# Swapping side chains on a nanobody against a Clostridium phospholipase C/D domain protein

The starting design is a nanobody that has no reliably predicted position on its target, a phospholipase C/D domain-containing protein from Clostridium. Every structure and binding effect described here is computed, not measured.

Target sequence: MKLKTHLFIAKKIINNNKDNVLLKYYSPFFYLGTILPDLIASYKVHPHYFEESSEYVYSKIEKISNSGKLNIFNSIRAGIIVHYLCDFCCYAHIRGNFNSLRKHLKYENDLEKFILDEESSEVAIDNNINTENSNILYEPETLNSYIIEQIKLYRLGDPSYKWDYTNATDVCSTVFNSLFNLCTSYSIIYRKLAFTN

Starting nanobody: QVQLVESGGGLVQAGGSLRLSCAASGFTFSEATLHWYRQAPGKEREWVAAIGSILGTTHYADSVKGRFTISRDNAKNTVYLQMNSLKPEDTAVYYCNVLRSFSIDDDDNYWGQGTQVTVSA

Here is the predicted structure of the unmutated complex.
């Protein structure tokens, strides 16, 4: 996806949590992370395709989980994760779909136009898996499995700009909310176990 | 051995409803992603709906969205497809499918025998 597309999706994720003062403070670092892979040409080391860079995404998730801290570095890491997940939910980033850079970039331009012009805020609002904090995964390994499952489900559906946007917002918001939960509170399950032992 | 057995197909008039069931055995059902596919005569098999294992997230092909509902019961090892507002274009053999994902390139893919759904005008 293009830089403005990444920022638009990142803003949708933050706006669903706009009442959280800590998240508001760290949101500029999250936005930086969502654009950083395009700015530093990370595609040369970690290509923006699921087959090559899924383990890079998992390593970032593991670092956030092992730290358990909401800070500048983990906010940037969360942004990098969301950047890659957006690209994994893009038809132009499925291996074999486009053989030319021109067709790849044209698809991304048209996708950006769809997302920005339609406001597709109806799509994001109507996406019931979407924009609520109810979809939280408490374990990093479950989060990795969720990502694999969702990318495979995405690849089975009929290709469209709406399909890309719907899946990108769903996967990215679920993963972001789960990472934020890991950084801001103990799991209710772990707290209950600690009190019962 | 993996087994998938579809049932609930039949003949129905346009605008009617059917509920398909798929009973599964021979694998850990709660960890599997469940799908429905269909194949009309002379057409390629097409994906219809899926339900995830982790959050139970549902996905639908555009042609069935709002009319069909996929659900799962992990206690019964069963996946369902509720089909409402049926159209003659929905006439097909419906297949249950299990996709177990170990990586993006490593699939365990199992199919049932299919159940016929016929929608009369």
């Amino acid at each position: 996806m293009k830089l403005k597309t990444h920022l638009f999706i990142a803003k949708k994720i933050i706006n669903n949590n706009k009442d959280n003062v800590l998240l508001k403070y760290y949101s500029p670092f999250f936005y930086l992370g969502t654009i950083l892979p395009d700015l530093i040409a990370s595609y040369k080391v970690h290509p923006h395709y699921f087959e090559e860079s899924s383990e890079y995404v998992y390593s970032k998730i593991e670092k956030i989980s092992n730290s358990g801290k909401l800070n500048i570095f983990n906010s940037i890491r969360a942004g990098i994760i969301v950047h890659y997940l957006c690209d994994f939910c893009c038809y132009a980033h499925i291996r074999g779909n486009f053989n030319s850079l021109r067709k790849h970039l044209k698809y991304e331009n048209d996708l950006e136009k769809f997302i920005l012009d339609e406001e597709s805020s109806e799509v994001a609002i109507d996406n019931n898996i979407n924009t609520e904090n109810s979809n939280i995964l408490y374990e990093p390994e479950t989060l990795n499995s969720y990502i694999i499952e969702q990318i495979k489900l995405y690849r089975l559906g009929d290709p469209s700009y709406k399909w890309d946007y719907t899946n990108a917002t769903d996967v990215c918001s679920t993963v972001f909310n789960s990472l934020f939960n890991l950084c801001t509170s103990y799991s209710i399950i772990y707290r209950k176990l600690a009190f019962t032992n | 051995q993996v087994q998938l057995v579809e049932s609930g197909g039949g003949l129905v008039q346009a605008g009617g409803s059917l509920r398909l069931s798929c009973a599964a055995s021979g694998f850990t059902f709660s960890e599997a992603t469940l799908h429905w596919y269909r194949q009309a005569p002379g057409k390629e098999r097409e994906w219809v709906a899926a339900i995830g294992s982790i959050l139970g997230t549902t996905h639908y092909a555009d042609s069935v969205k709002g009319r069909f509902t996929i659900s799962r019961d992990n206690a019964k090892n069963t996946v369902y497809l509720q089909m409402n507002s049926l159209k003659p274009e929905d006439t097909a053999v419906y297949y249950c499918n299990v996709l177990r994902s170990f990586s993006i390139d490593d699939d365990d893919n199992y199919w049932g025998q299919g159940t016929q759904v016929t929608v009369s005008a």

Residues are numbered sequentially along each chain, not by an antibody scheme. Each variant is made from the best design so far, called the incumbent, and compared with it.

## D105F

Q: Would the D105F variant be preferred over the starting design for engaging the target?

A: Yes, it is predicted to bind far better, and it becomes the incumbent. The binder now takes a definite pose, with Phe105 in CDR3 just grazing target Glu51. So light a contact hardly explains so large a gain. Removing a negative charge near that glutamate may matter more than adding the ring.

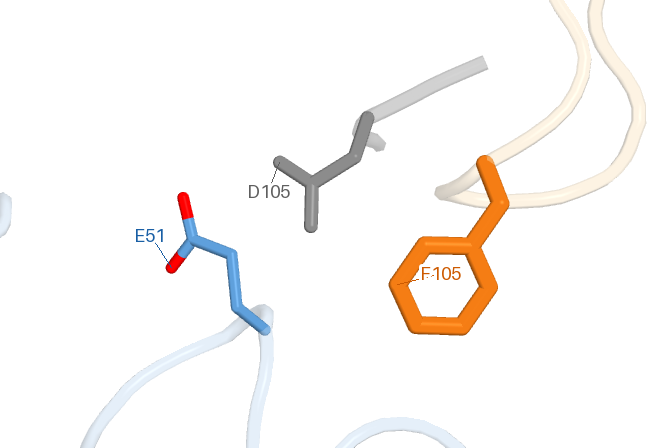
D105F beside target Glu51, with the old side chain in gray, the new one in orange and target residues in blue. These views use one predicted model apiece and draw its polar contacts as dashes; the discussion ignores those that don't recur across predictions.

## I54K

Q: Does the I54K variant bind the target more tightly than the incumbent?

A: No; predicted binding is far weaker. Binder Ile54, in CDR2, rests against target Leu137, Ser145 and Tyr146, and with lysine there no dependable pose emerges. This largely nonpolar patch probably cannot make up for the water a charged group loses on burial. Ile54 stays.

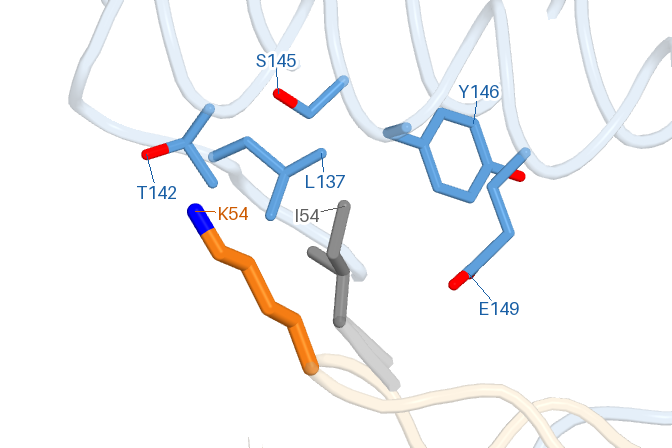
I54K laid onto the earlier design's pose, with target Leu137, Thr142, Ser145, Tyr146 and Glu149.

## N109S

Q: Does N109S raise binding?

A: It doesn't; modelled binding is flat. Neither asparagine nor serine at this CDR3 position keeps up a contact with the target, so the interface has little to gain or lose. The swap is set aside.

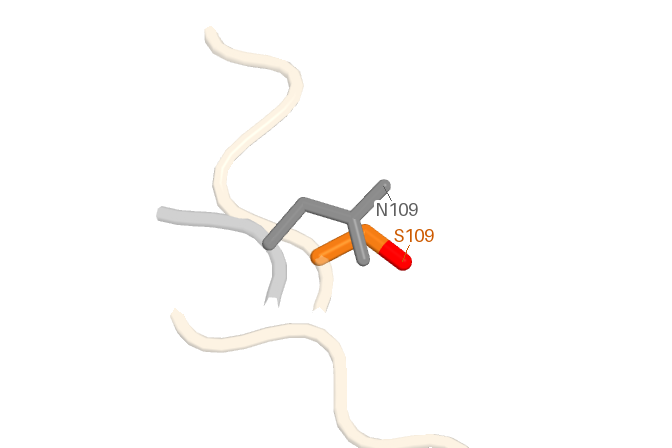
N109S, with no target residue near enough to be drawn.

## T33S

Q: What does T33S do to binding?

A: Nothing notable; predicted binding holds steady. Binder Thr33, in CDR1, hydrogen-bonds to target Glu149 and packs against Leu153. Serine, a methyl group smaller, only leans on Glu149. Meanwhile the backbone of binder Ile104 gains a hydrogen bond to target Lys152, which may offset the loss. The incumbent keeps Thr33.

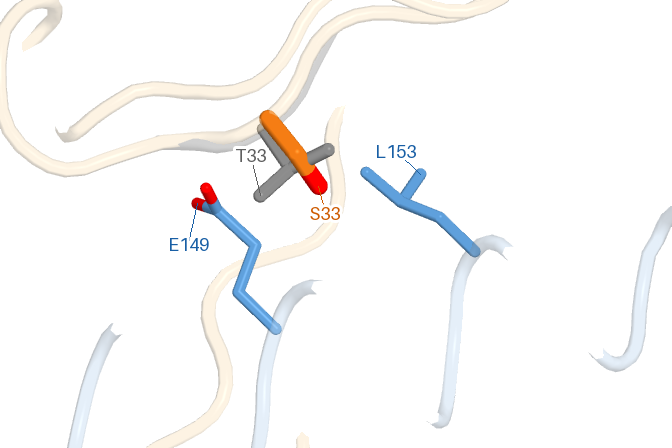
T33S with target Glu149 and Leu153.

## A50G

Q: Would the A50G variant be preferred over the incumbent?

A: No; neither is expected to bind better. Binder Ala50, in CDR2, only brushes target Leu153. Glycine gives up that touch while binder His35 comes to rest on the same leucine, apparently an even trade. Ala50 remains.

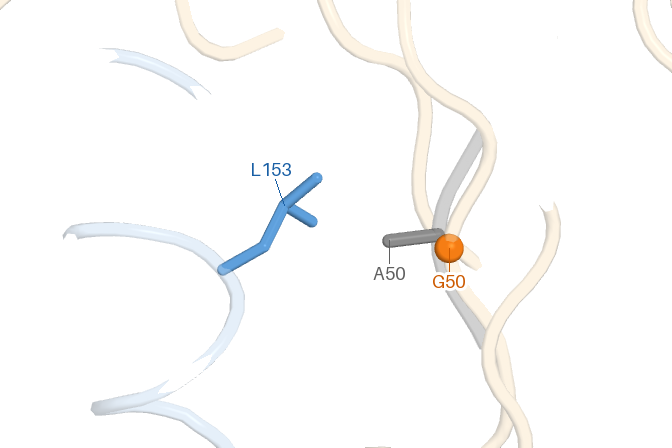
A50G with target Leu153.

## S101I

Q: Does the S101I variant bind more tightly than the incumbent?

A: Yes, it is predicted to bind more tightly, and the swap is carried forward. Binder Ser101, in CDR3, touches target Lys152 and hydrogen-bonds to it. Isoleucine loses that bond but packs against both Glu149 and Lys152. These charged side chains have nonpolar stems, which plausibly suit a hydrophobic neighbor.

Elsewhere, binder Ile54 gains packing on target Glu149, and the binder's Ile104 backbone bonds to target Lys152. Binder Thr33 loses its hydrogen bond to Glu149.

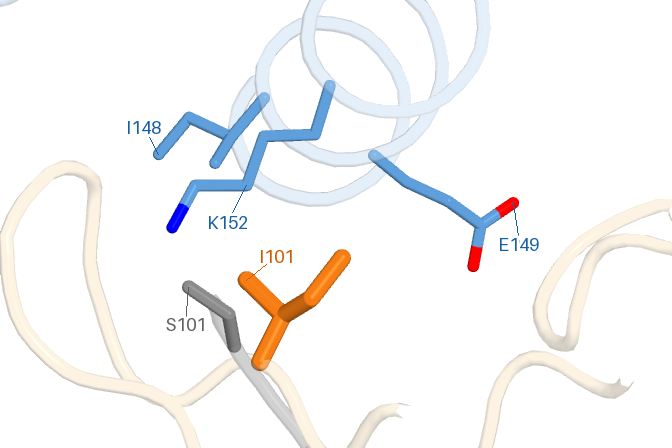
S101I with target Ile148, Glu149 and Lys152.

## I54P

Q: Say whether I54P raises binding.

A: It doesn't; it lowers predicted binding sharply. Binder Ile54 now lies against target Leu137, Ser145, Tyr146 and Glu149, whereas the proline variant cannot be placed with confidence. Proline restricts the backbone and has less reach, so it may both distort CDR2 and leave the patch uncovered. The incumbent stands.

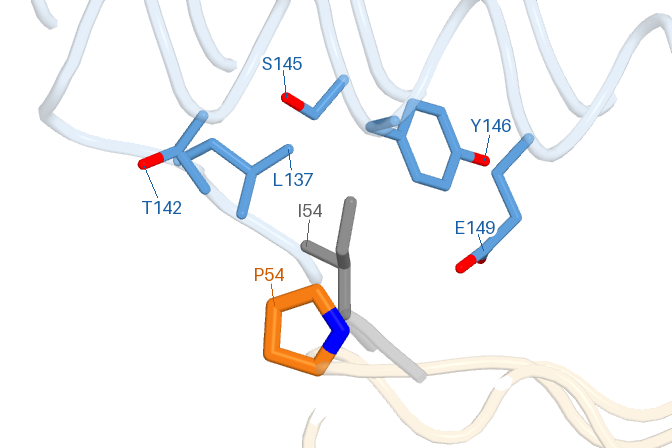
I54P laid onto the earlier design's pose, with target Leu137, Thr142, Ser145, Tyr146 and Glu149.

## I104V

Q: What does I104V do to binding?

A: It strengthens computed binding and joins the incumbent. Binder Ile104, in CDR3, contacts target Phe50, Glu51, Ser54 and Ile148. Valine drops the Ser54 contact but keeps the others, along with the backbone hydrogen bond to target Lys152. Being one carbon smaller, it may fit between these helical residues with less crowding.

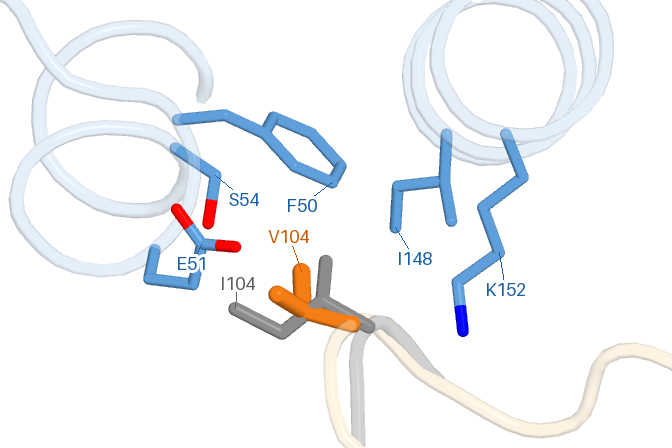
I104V with target Phe50, Glu51, Ser54, Ile148 and Lys152.

## G52A

Q: Would the G52A variant be preferred for engaging the target?

A: No; it and the incumbent are predicted to bind about equally. Binder Gly52, in CDR2, skims target Glu149 and Leu153, while alanine sits squarely against Glu149. Binder Thr33 and the Ile54 backbone gain hydrogen bonds to that glutamate, and binder Thr57 gains one to target Gln150.

In exchange, the binder loses Ile54's packing on Glu149, His59's bond to Gln150 and the Ser103 backbone's bond to target Lys152. Gains and losses seem to cancel, and the variant is not adopted.

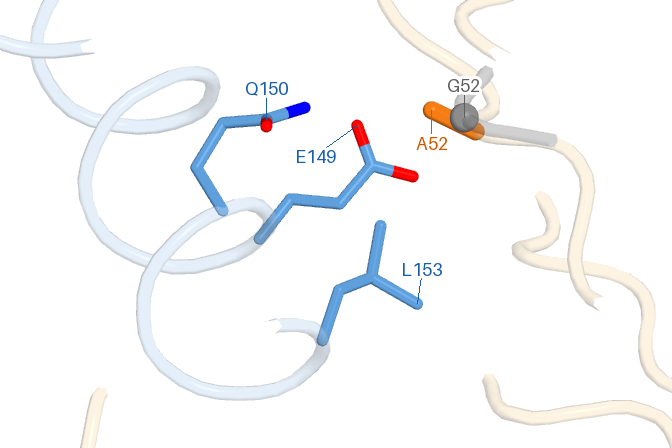
G52A with target Glu149, Gln150 and Leu153.

## N109S on the current incumbent

Q: With Ile101 and Val104 in the binder, does the N109S variant bind more tightly?

A: No, predicted binding is essentially unchanged. Position 109 still makes no lasting target contact with either side chain, and the incumbent stays as it is.

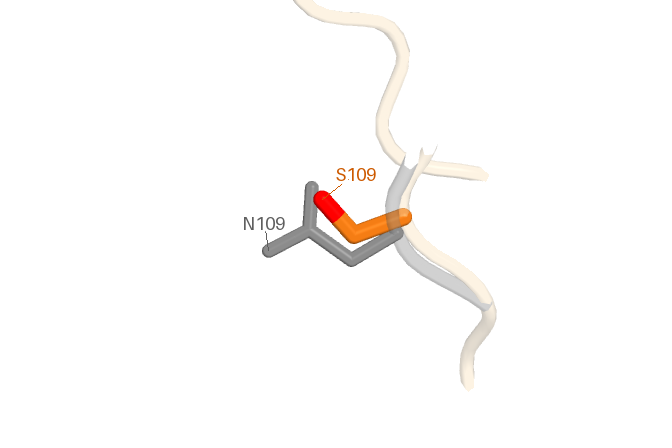
N109S, with no target residue within drawing range.

## G52A, F102Y and N109S

Q: Do G52A, F102Y and N109S together raise binding?

A: They do in the prediction, and all three are carried forward. Binder Ala52 again packs against target Glu149, which glycine only skims. The binder gains hydrogen bonds from Thr33 and the Ile54 backbone to Glu149, and from Thr57 to target Gln150, while Ile54 stops packing on Glu149.

In CDR3, positions 102 and 109 have no persistent target contact before or after. G52A and N109S are each neutral alone, which points to F102Y or to the combination. F102Y is not tested by itself, and the contacts do not settle the matter.

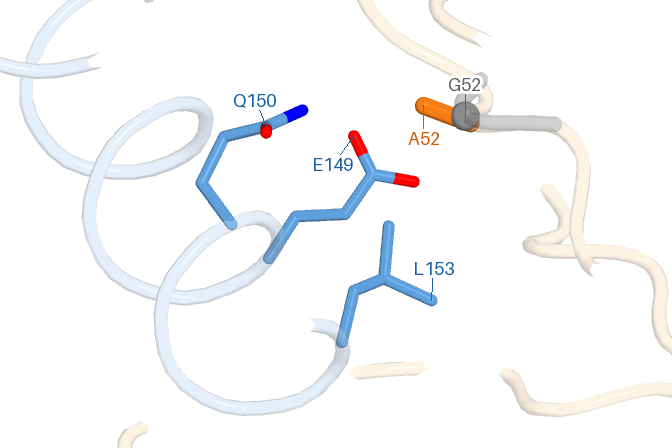
G52A with target Glu149, Gln150 and Leu153.

## L55T, I101S and S103E

Q: What do L55T, I101S and S103E do to binding?

A: They greatly weaken predicted binding and are discarded. In the incumbent, Leu55 of CDR2 covers target Leu137 and Tyr146. In CDR3, Ile101 lies on target Glu149 and Lys152, and Ser103 lightly meets target Ile148 and Lys152.

The variant has no trustworthy pose. Trading two hydrophobic side chains for smaller polar ones probably costs packing, and the added glutamate may be hard to accommodate, but no single swap can be blamed.

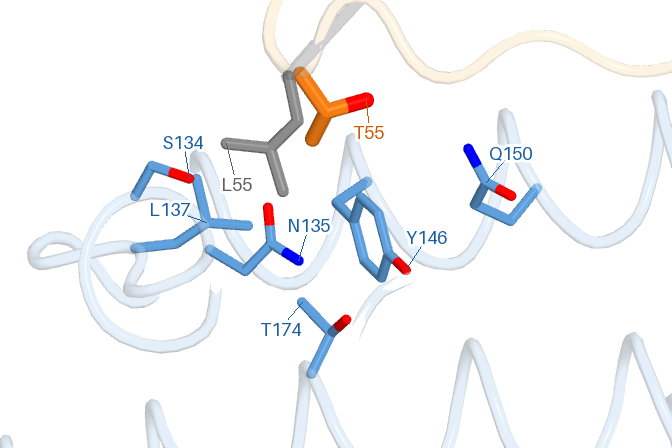
L55T laid onto the earlier design's pose, with target residues including Leu137, Tyr146 and Gln150.

## T33S on the current incumbent

Q: Would the T33S variant now be preferred over the incumbent?

A: No, the incumbent is predicted to bind better and is retained. Binder Thr33 now hydrogen-bonds to target Glu149 and packs against both Glu149 and Leu153, while serine scarcely reaches Glu149. Unlike the earlier, neutral T33S, this one gains no bond elsewhere, which may explain the difference. A swap's effect depends on the design around it.

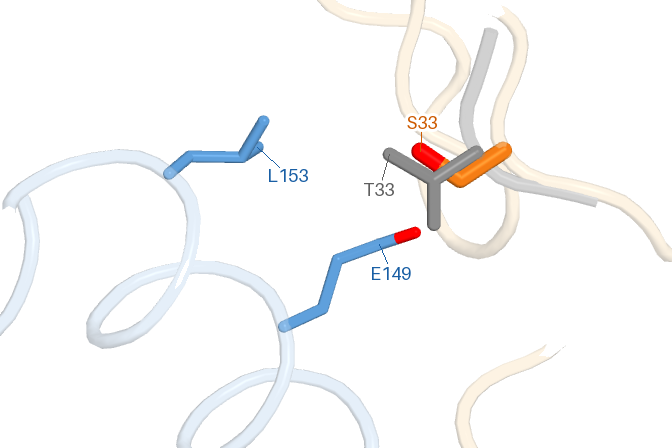
T33S beside target Glu149 and Leu153.

## T33I

Q: Does the T33I variant bind the target more tightly than the incumbent?

A: No; modelled binding is far weaker, so Thr33 stays. Isoleucine preserves the packing on target Glu149 and Leu153 but has no hydroxyl to bond with the glutamate. Binder Ile54 regains packing on Glu149, and binder Asp62 no longer sits near the like charge of target Asp158, yet neither change rescues the variant.

The lost bond is unlikely to be the whole cause, since serine loses it too and fares less badly. Extra nonpolar bulk beside a carboxylate may add to the cost.

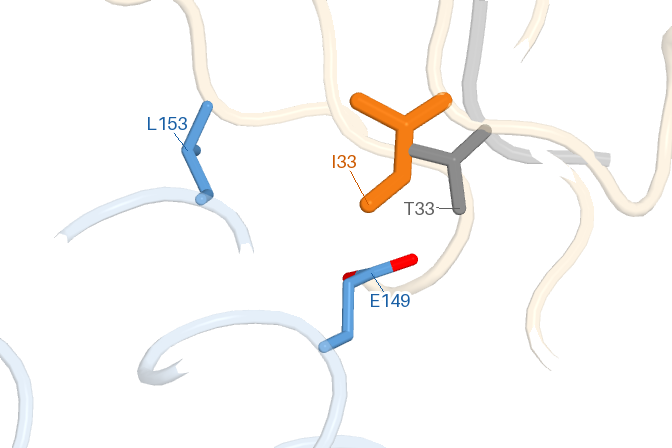
T33I with target Glu149 and Leu153.

## F105Y

Q: Say whether F105Y raises binding.

A: It doesn't; computed binding is flat. Either ring at binder position 105 rests on target Glu51, and tyrosine adds a hydrogen bond to that residue's backbone. The new bond may merely replace one with water. The incumbent keeps Phe105.

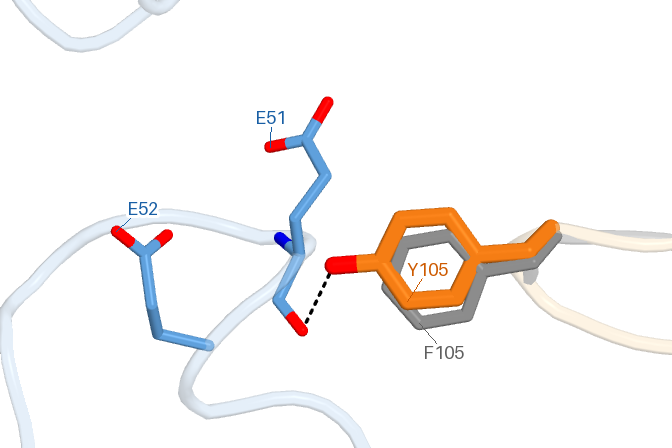
F105Y with target Glu51 and Glu52.

## I54L, V104S and F105H

Q: What do I54L, V104S and F105H do to binding?

A: They weaken predicted binding, and none is kept. In CDR2, Leu54 retains target Ser145 and Tyr146 and picks up Thr142, but loses Leu137 and the backbone bond to Glu149. In CDR3, Ser104 still touches target Phe50 and Ile148 and adds a hydrogen bond to Ser54, but gives up Glu51 and the backbone bond to Lys152. Binder His105 keeps the packing on target Glu51 and also bonds to its backbone.

Elsewhere, binder Asp62 and Ile101 gain packing on target Asp158 and Ile148, respectively. Binder Ala52 loses its packing on target Glu149, and binder Thr57 its bond to target Gln150. Poorer hydrophobic fit and the lost bonds plausibly outweigh the gains, though the three swaps cannot be judged separately.

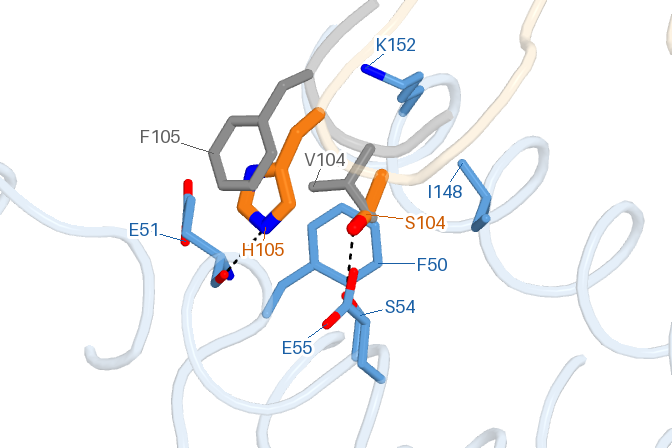
V104S and F105H with target Phe50, Glu51, Ser54, Glu55, Ile148 and Lys152.

## The final design

The best design overall comes from the G52A, F102Y and N109S variant, which also carries D105F, S101I and I104V. It is predicted to bind far better than the start, with a confidently modelled interface.

Final sequence: QVQLVESGGGLVQAGGSLRLSCAASGFTFSEATLHWYRQAPGKEREWVAAIASILGTTHYADSVKGRFTISRDNAKNTVYLQMNSLKPEDTAVYYCNVLRIYSVFDDDSYWGQGTQVTVSA

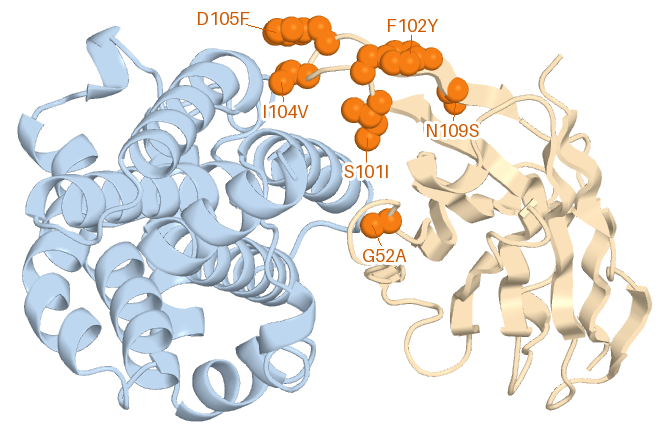
The whole final complex, with the target in pale blue, the binder in pale orange and side chains that differ from the start as orange spheres.

## What this target wants from a binder

The predictions favor a binder that covers the target's helical face from Ser145 to Leu156, combining hydrogen bonds with hydrophobic packing. Target Glu149 is central, bonding with binder Thr33, Ser53 and the Ile54 backbone while binder Ala52 and Ile101 pack against it. Position 33 does best with threonine, which offers both a hydroxyl and a methyl, and position 101 prefers isoleucine to serine.

On one side, the aliphatic binder residues Ile54 and Leu55 cover target Leu137 and Tyr146. On the other, the binder's compact Val104 fits against target Phe50 and Ile148, and an uncharged ring at binder position 105, phenylalanine or tyrosine, lies on target Glu51. Target Lys152 bonds to the Val104 backbone and forms a salt bridge with binder Asp107.

Further contacts come from positions that are never swapped. Binder Thr57 bonds to target Gln150, binder His59 meets target Leu153, and framework Trp47 rests on target Leu156, Gly157 and Trp163.

The predictions disfavor lysine or proline at binder position 54, isoleucine at 33 and aspartate at 105, as well as serine at 33 in the final design. Both combinations that make hydrophobic contact residues small and polar also lose ground, while the lone swaps tried at positions 50 and 109 offer no predicted gain.